# Editing a nanobody against a Ferrimonas HU protein

The target is an HU family DNA-binding protein from Ferrimonas, one of the small proteins that help bacteria organize their chromosomes.

Target sequence: MNRTQLIKRMAQLSDLPQTTCKATLTQLEAVICKALHEGETVYLPKLGVFEIRHHLPRSGRNPQTGAEIQIPLRTVAAFKPASQLKQAVSG

Starting nanobody: QVQLQESGGGLVQAGGSLRLSCAASGRTDSILLMGWFRQAPGKEREFVAAVQRRTGTTYNADSVKGRFTISRDNAKNTVSLQMNSLKPEDTAVYYCAAIDRDKLPEGGVHYWGQGTQVTVSS

Predicted complex (target, then binder):
């Protein structure tokens, strides 16, 4: 299911115009991106949590040379599924 | 555009405690993460602890879990590291570190302090 198909399904279930559903979804995406850029967490209780994660630095080895390398701290966007969403897949 | 200044280092006996502090100045509004690294003589700089400024989420290296506690004061733009049950292996220069959202996706630490010496005698 792509974005266009999702919007059509939302419109069918809500009995709202597709243009309204598209606009609302677009603003939801924008709000989540802006929030994470500012270091905020976004909670969708039935789906999960959008957040920033910081992966700690560690020592590693260059697989081509065998030399020790330092893997730096990394900041990434992440999604933590809610238990309800996990159960939809497992069972 | 951000300056970090450490304080609170010194000499302490094994089993003792110290509290380090780091104050941020300049353009601090974009700082996402503040924390501490340390470097012992002849070793690489290693991560110690950090706290995310908006959420309060903390990160600790395994070597210091249960002994060191990081805390923040966003009103003063400071972070503190309470170091308890200190061991001679904790002897190092401790550096304050910060991540700036406006420098992402550039990896690694974006700002460093000058360092403060912690020496733990046996």
């Amino acid at each position: 299911m792509n974005r266009t198909q999702l919007i059509k399904r939302m419109a069918q279930l809500s009995d709202l115009p597709q243009t309204t559903c598209k606009a609302t979804l677009t603003q939801l995406e924008a709000v989540i991106c802006k929030a994470l850029h500012e270091g905020e967490t976004v909670y969708l209780p039935k789906l999960g949590v959008f957040e920033i994660r910081h992966h700690l630095p560690r020592s590693g080895r260059n697989p081509q040379t065998g030399a020790e390398i330092q893997i730096p701290l990394r900041t990434v966007a992440a999604f933590k599924p809610a238990s309800q969403l996990k159960q939809a897949v497992s069972g | 555009q951000v300056q970090l200044q450490e304080s609170g280092g010194g000499l302490v006996q094994a089993g003792g405690s110290l509290r380090l502090s780091c104050a941020a100045s300049g353009r601090t509004d974009s700082i996402l993460l503040m924390g501490w690294f340390r470097q012992a003589p002849g070793k690489e700089r290693e991560f110690v602890a950090a706290v995310q400024r908006r959420t309060g989420t903390t990160y600790n290296a395994d070597s210091v879990k249960g002994r060191f506690t990081i805390s923040r004061d966003n009103a003063k733009n400071t972070v503190s590291l309470q170091m308890n049950s200190l061991k001679p292996e904790d002897t190092a220069v401790y550096y304050c570190a910060a991540i700036d959202r406006d420098k992402l996706p550039e990896g690694g630490v974006h700002y460093w302090g000058q360092g403060t010496q912690v020496t733990v005698s046996s």

The nanobody sits on a site running from the target's helical His37 and Glu38, through a loop bearing Gly39 and Glu40, onto strands and loops that carry His54, Leu56, Pro57, Leu73 and Thr75.

All structures and outcomes here come from computer modelling and have not been tested experimentally. Each round edits the best nanobody so far, called the reference, and is compared with it. Numbering is sequential along each chain rather than by an antibody scheme.

## Round 1: glutamine in place of Leu33, isoleucine in place of Leu104

This pair is predicted to bind much more weakly, with no reliable pose. The leucines rested against the target's His54 and Thr75, and a polar amide or an earlier branch may fit there poorly.

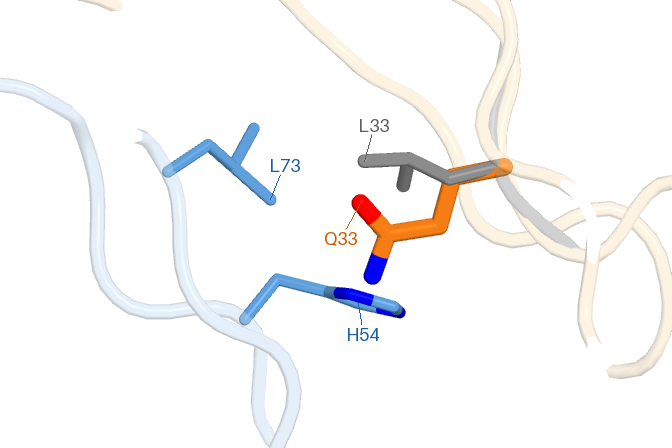
Gln33 overlaid on the reference pose near His54 and Leu73, with the old side chain gray, the new one orange and target residues blue. Here and below, any dashes link polar atoms that lie close in one sampled model; the text follows the consensus of the predictions, so the two can differ.

## Round 2: asparagine in place of Leu32, leucine in place of Thr55

These edits are expected to hurt badly, and the placement becomes uncertain. Both original residues only grazed the target around Gly39, so their contacts don't explain the loss.

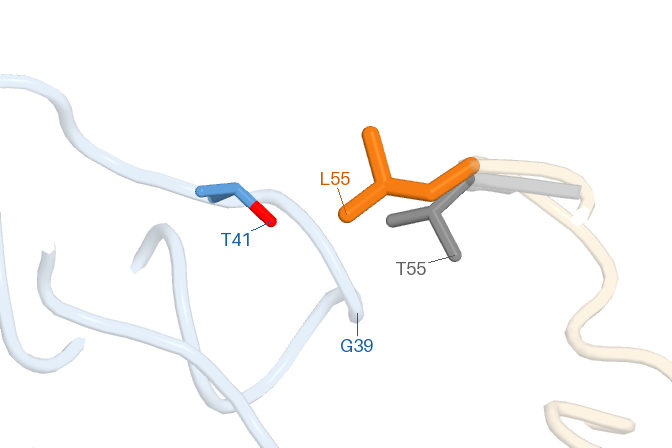
Leu55 overlaid near target Gly39 and Thr41.

## Round 3: valine in place of Leu33, tyrosine in place of Arg101

Predicted binding is far weaker, without a dependable pose. Tyrosine cannot reproduce arginine's salt bridge to the target's Glu38, and valine may fall short of its His54.

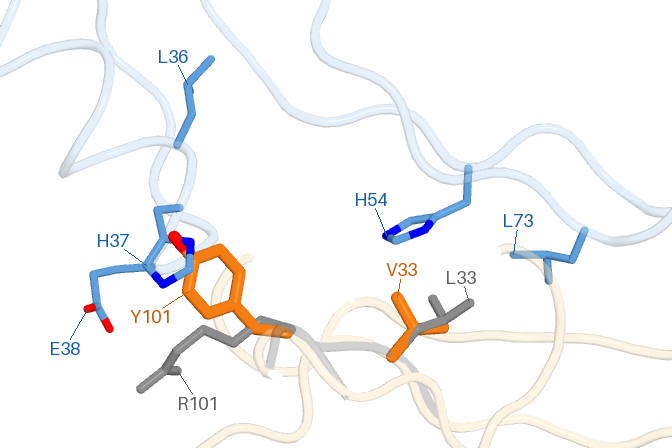
Tyr101 and Val33 overlaid near target His37, Glu38 and His54.

## Round 4: leucine in place of Arg54, asparagine in place of Leu104

The variant is predicted to bind more tightly and becomes the reference. Arg54 had a salt bridge to the target's Glu40 and a hydrogen bond to its Glu38 backbone; leucine simply lies against Gly39. Asn104 gives up steady contact with the target's Thr75.

The compensation seems to come elsewhere. Leu32 now packs against the target's Ile52, Asp102 hydrogen-bonds to its His37, and Pro105 pairs backbones with its Thr75.

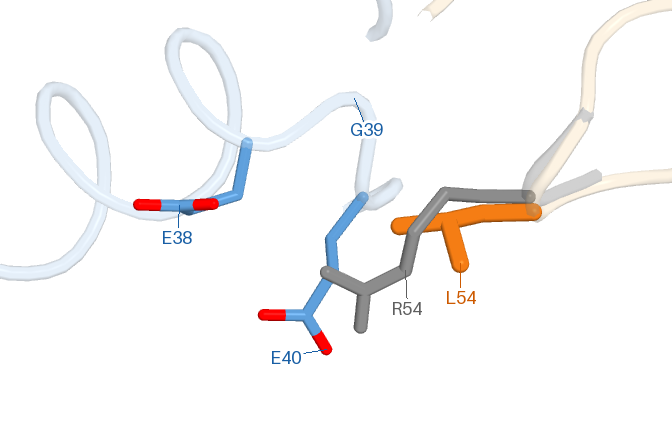
Leucine in place of Arg54, beside target Glu38, Gly39 and Glu40.

## Round 5: phenylalanine in place of Leu32, histidine in place of Arg101

Much weaker binding is expected, and no clear pose emerges. Phenylalanine may crowd the target's Ile52, while histidine, short and mostly neutral, is a poor salt-bridge partner for its Glu38.

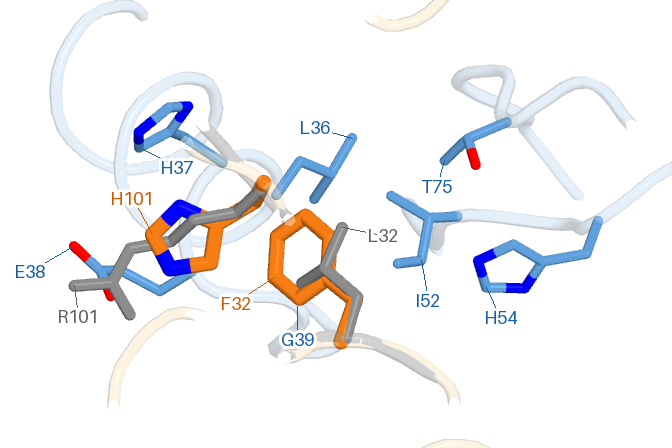
Phe32 and His101 overlaid near target His37, Glu38 and Ile52.

## Round 6: asparagine in place of Thr55, glutamate in place of Asp102

Together these are expected to hurt severely, leaving the pose unresolved. Thr55 had little contact to lose. Glutamate keeps Asp102's charge, but its extra carbon could misalign the hydrogen bond to the target's His37.

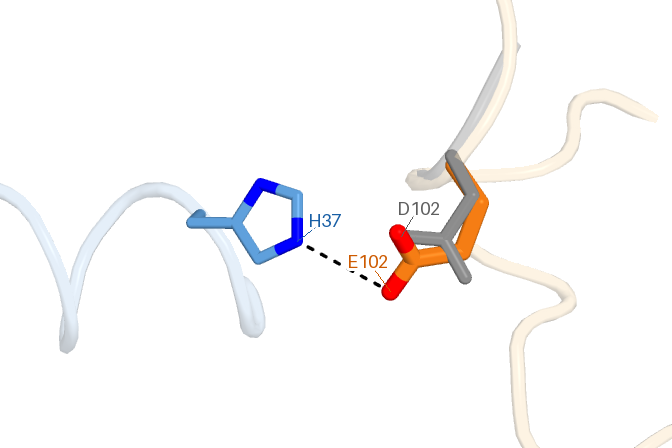
Glutamate in place of Asp102, near target His37.

## Round 7: serine in place of Leu32, leucine in place of Gln52

The model predicts far weaker binding and finds no convincing pose. Serine offers little nonpolar surface to the target's Ile52. Leucine's side chain cannot replace glutamine's hydrogen bonds to that residue's backbone and to His54.

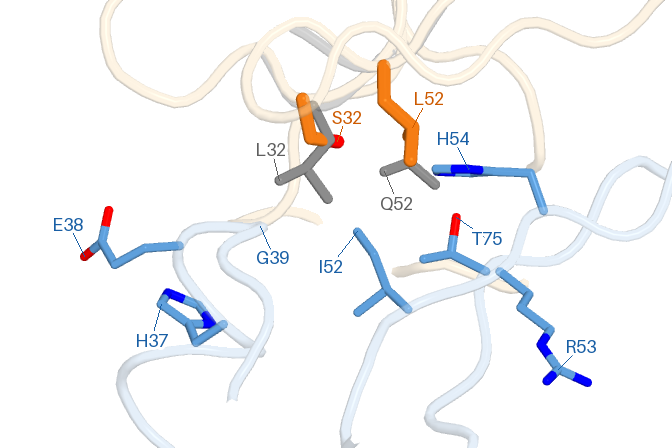
Ser32 and Leu52 overlaid near target Ile52 and His54.

## Round 8: aspartate in place of Leu54, tryptophan in place of Tyr59

Predicted binding drops sharply, and the pose is unreliable. Aspartate would put negative charge near the target's Glu38 and Glu40. Tryptophan lacks the hydroxyl through which Tyr59 probably hydrogen-bonds to the target's His54, at both backbone and side chain.

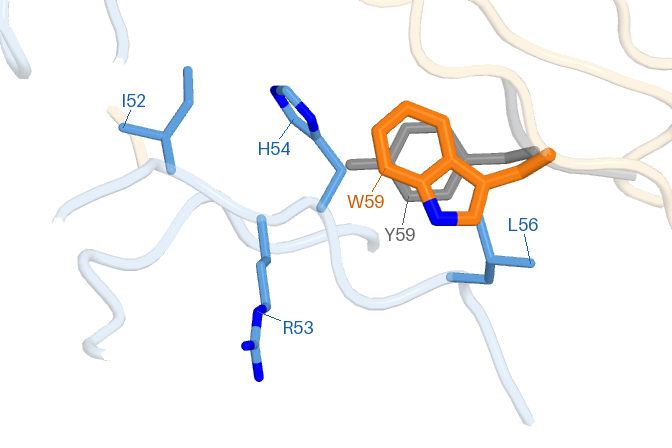
Trp59 overlaid near target His54 and Leu56.

## Round 9: phenylalanine in place of Tyr59, valine in place of Gly108

This variant is predicted to bind much more weakly, with no settled placement. Phenylalanine keeps a ring for the target's His54 and Leu56 but drops the hydroxyl. Valine may strain Gly108's backbone pairing with the target's Leu73.

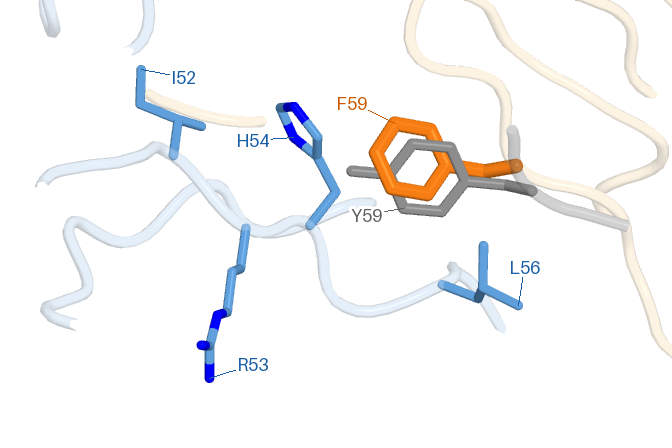
Phenylalanine in place of Tyr59, near target His54 and Leu56.

## Round 10: lysine in place of Arg101, asparagine in place of Pro105

The pair is expected to help, and both edits are carried forward. Lysine preserves the packing against the target's His37 and Glu38, and the salt bridge. Asn105 loses proline's hold on the target's Thr75, but Asn104 now rests there and Leu33 reaches its Leu73. The CDR3 loop may have settled more favorably, though neither edit can be credited alone.

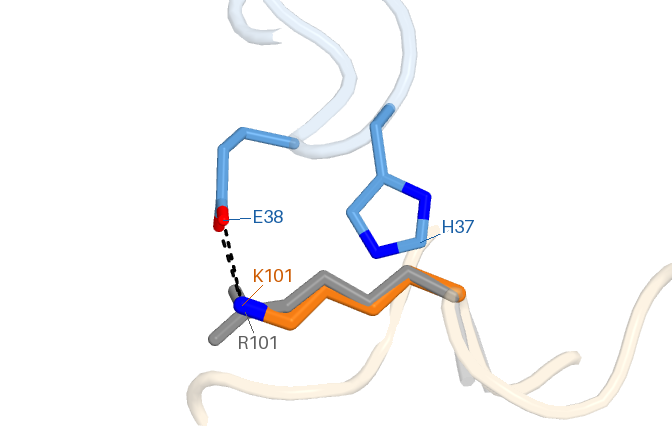
Lysine in place of Arg101, beside target His37 and Glu38.

## Round 11: alanine in place of Thr55, alanine in place of Gly107

Tighter binding is predicted, making this the new reference. Ala55, like threonine, only brushes the target's Gly39 and Thr41. Gly107 scarcely met the target, whereas Ala107 packs against its Pro72. That small nonpolar contact is a plausible source of the gain.

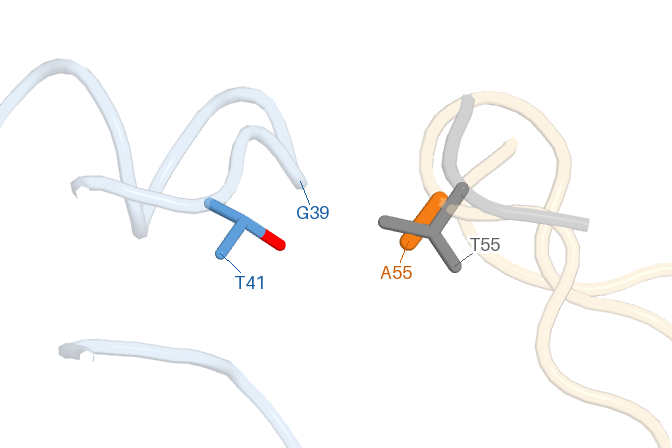
Alanine in place of Thr55, near target Gly39 and Thr41.

## Round 12: arginine in place of Leu54, arginine in place of Lys101

Restoring both arginines is expected to hurt. Arg54 forms salt bridges with the target's Glu38 and Glu40, but position 101 loses its own bridge to Glu38 and its backbone hydrogen bond to His37. Asp102 also lets go of the target's His37. The arginines may be competing for one glutamate.

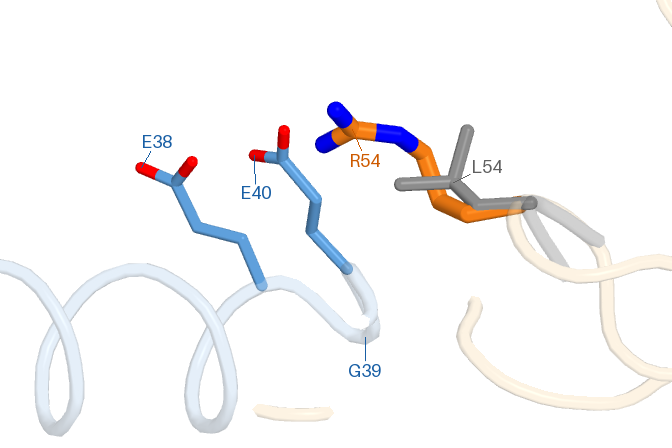
Arginine in place of Leu54, beside target Glu38, Gly39 and Glu40.

## Round 13: phenylalanine in place of Leu33, valine in place of Lys101

The prediction is much weaker binding, without a trustworthy pose. Valine removes the charge facing the target's Glu38, and phenylalanine may not fit leucine's space against its His54 and Leu73.

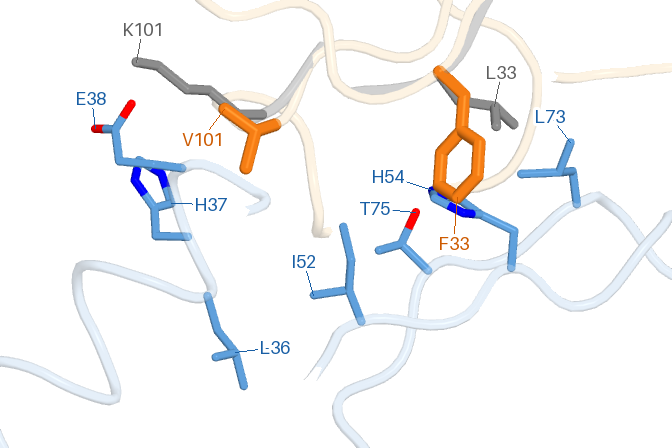
Phe33 and Val101 overlaid near target Glu38, His54 and Leu73.

## Round 14: phenylalanine in place of Leu33, asparagine in place of Gly108

These edits are expected to hurt greatly, and the pose is again uncertain. Lys101 is intact this time, adding suspicion that Phe33 is too bulky. However, asparagine could also disturb the backbone bond to the target's Leu73.

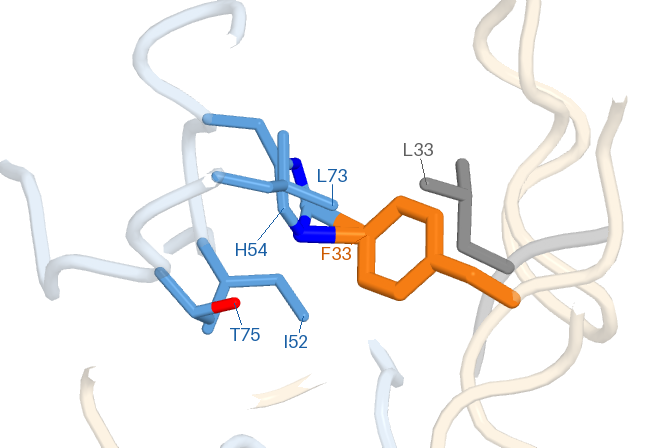
Phenylalanine in place of Leu33, near target His54 and Leu73.

## Round 15: histidine in place of Arg53, phenylalanine in place of Ile99

The nanobody is predicted to bind far more weakly. His53 loses arginine's faint contact with the target's Glu38. Phe99 still packs against the target's Leu73, but Lys101 no longer rests on its His37, so the larger ring may displace CDR3.

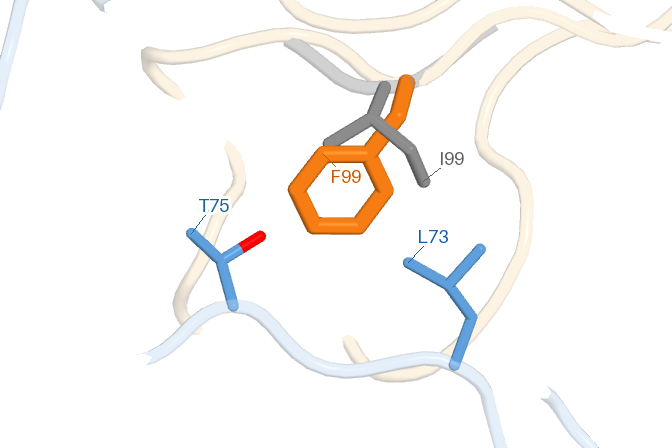
Phenylalanine in place of Ile99, near target Leu73 and Thr75.

## Round 16: arginine in place of Tyr59, glutamate in place of Asn104

Expected binding falls steeply, with no credible pose. Asn104 was only skimming the target's Thr75, so the likelier cost is losing tyrosine's ring and hydroxyl against its His54 and Leu56.

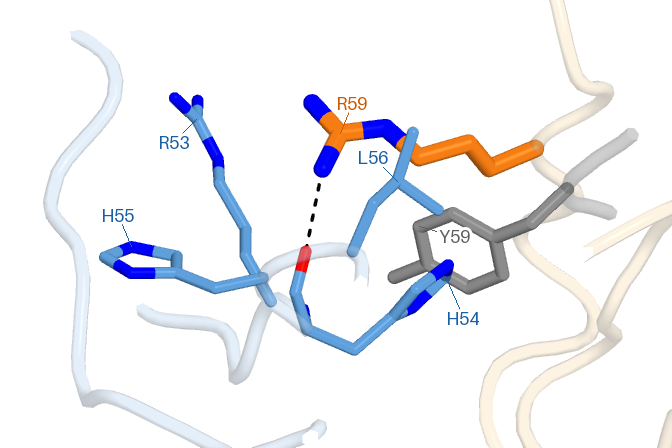
Arginine in place of Tyr59, near target His54 and Leu56.

## Round 17: glutamate in place of Ile99, arginine in place of Lys101

Much weaker binding is predicted, and the placement is doubtful. Glutamate would press a charge against the target's nonpolar Leu73. Arginine served at 101 in earlier references, making Glu99 the stronger suspect.

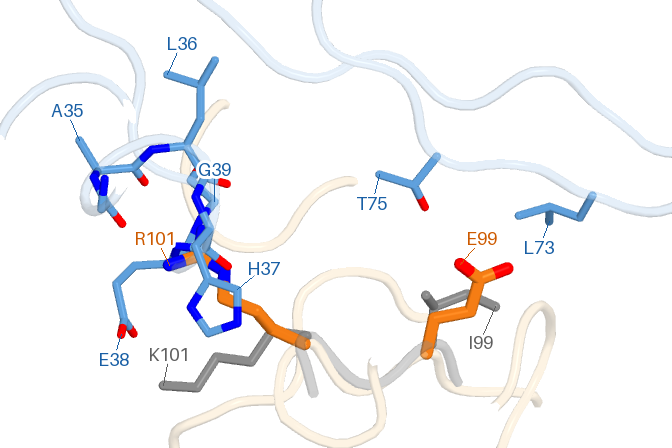
Glu99 and Arg101 overlaid near target His37, Glu38 and Leu73.

## Round 18: isoleucine in place of Gln52, glycine in place of Ala107

This combination is expected to hurt heavily. Isoleucine packs against the target's Gly39, Ile52 and His54 but loses glutamine's hydrogen bonds, while glycine gives up the target's Pro72. Leu54 shifts from the target's Gly39 to Glu38, and Ala55 pairs backbones with Gly39, apparently without making up the loss.

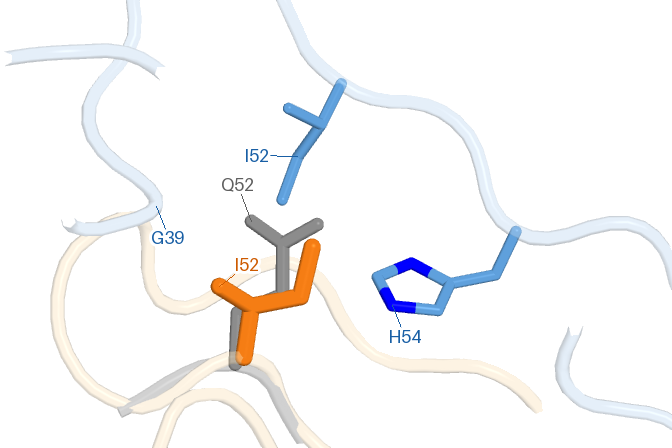
Isoleucine in place of Gln52 near target Gly39, Ile52 and His54, with the old binder overlaid on the new pose.

## Round 19: isoleucine in place of Leu32, alanine in place of Leu54

The variant is predicted to bind more weakly. The nanobody's Ile32 only grazes the target's Ile52, and Ala54 keeps the target's Glu40 but loses Gly39. Both edits thin the packing, which probably explains the decline.

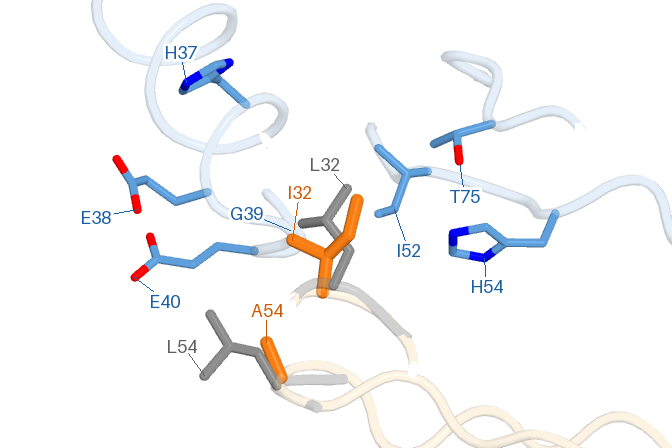
Ile32 and Ala54 near target Gly39, Glu40 and Ile52.

## What the predictions favor

The best design comes from round 11 and carries Leu54, Ala55, Lys101, Asn104, Asn105 and Ala107. It is predicted to bind far more tightly than the start, with a confidently modelled interface.

Final nanobody: QVQLQESGGGLVQAGGSLRLSCAASGRTDSILLMGWFRQAPGKEREFVAAVQRLAGTTYNADSVKGRFTISRDNAKNTVSLQMNSLKPEDTAVYYCAAIDKDKNNEAGVHYWGQGTQVTVSS

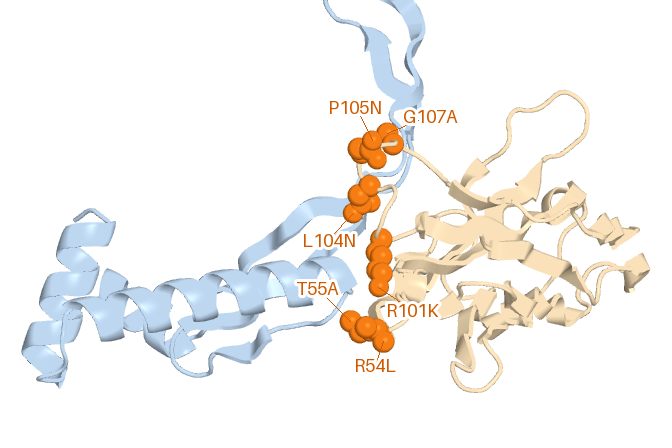
The final complex, with the target pale blue, the nanobody pale orange and the changed side chains as orange spheres.

Because edits came in pairs, preferences at single positions are inferences. The predictions favor a positive residue at nanobody position 101 for the target's Glu38, with the short Asp102 bonding to its His37. Around the target's His54, they favor the hydrogen-bonding side chains of Gln52 and Tyr59.

Elsewhere, modest nonpolar side chains suit the site: Leu32 on the target's Ile52, Leu33 on its His54 and Leu73, Leu54 on its Gly39 and Glu40, Ile99 on its Leu73, and Ala107 on its Pro72. Gly108 supplies a backbone bond to the target's Leu73, while framework Phe37 and Phe47, never edited, cover its Leu56–Pro57 loop.

The predictions argue against aromatic rings at nanobody positions 32, 33 and 99, acids at 54 or 99, an uncharged residue at 101, and replacing Gln52, Tyr59 or Gly108. They also caution against adding a salt bridge at 54 if it costs the contacts around the target's His37.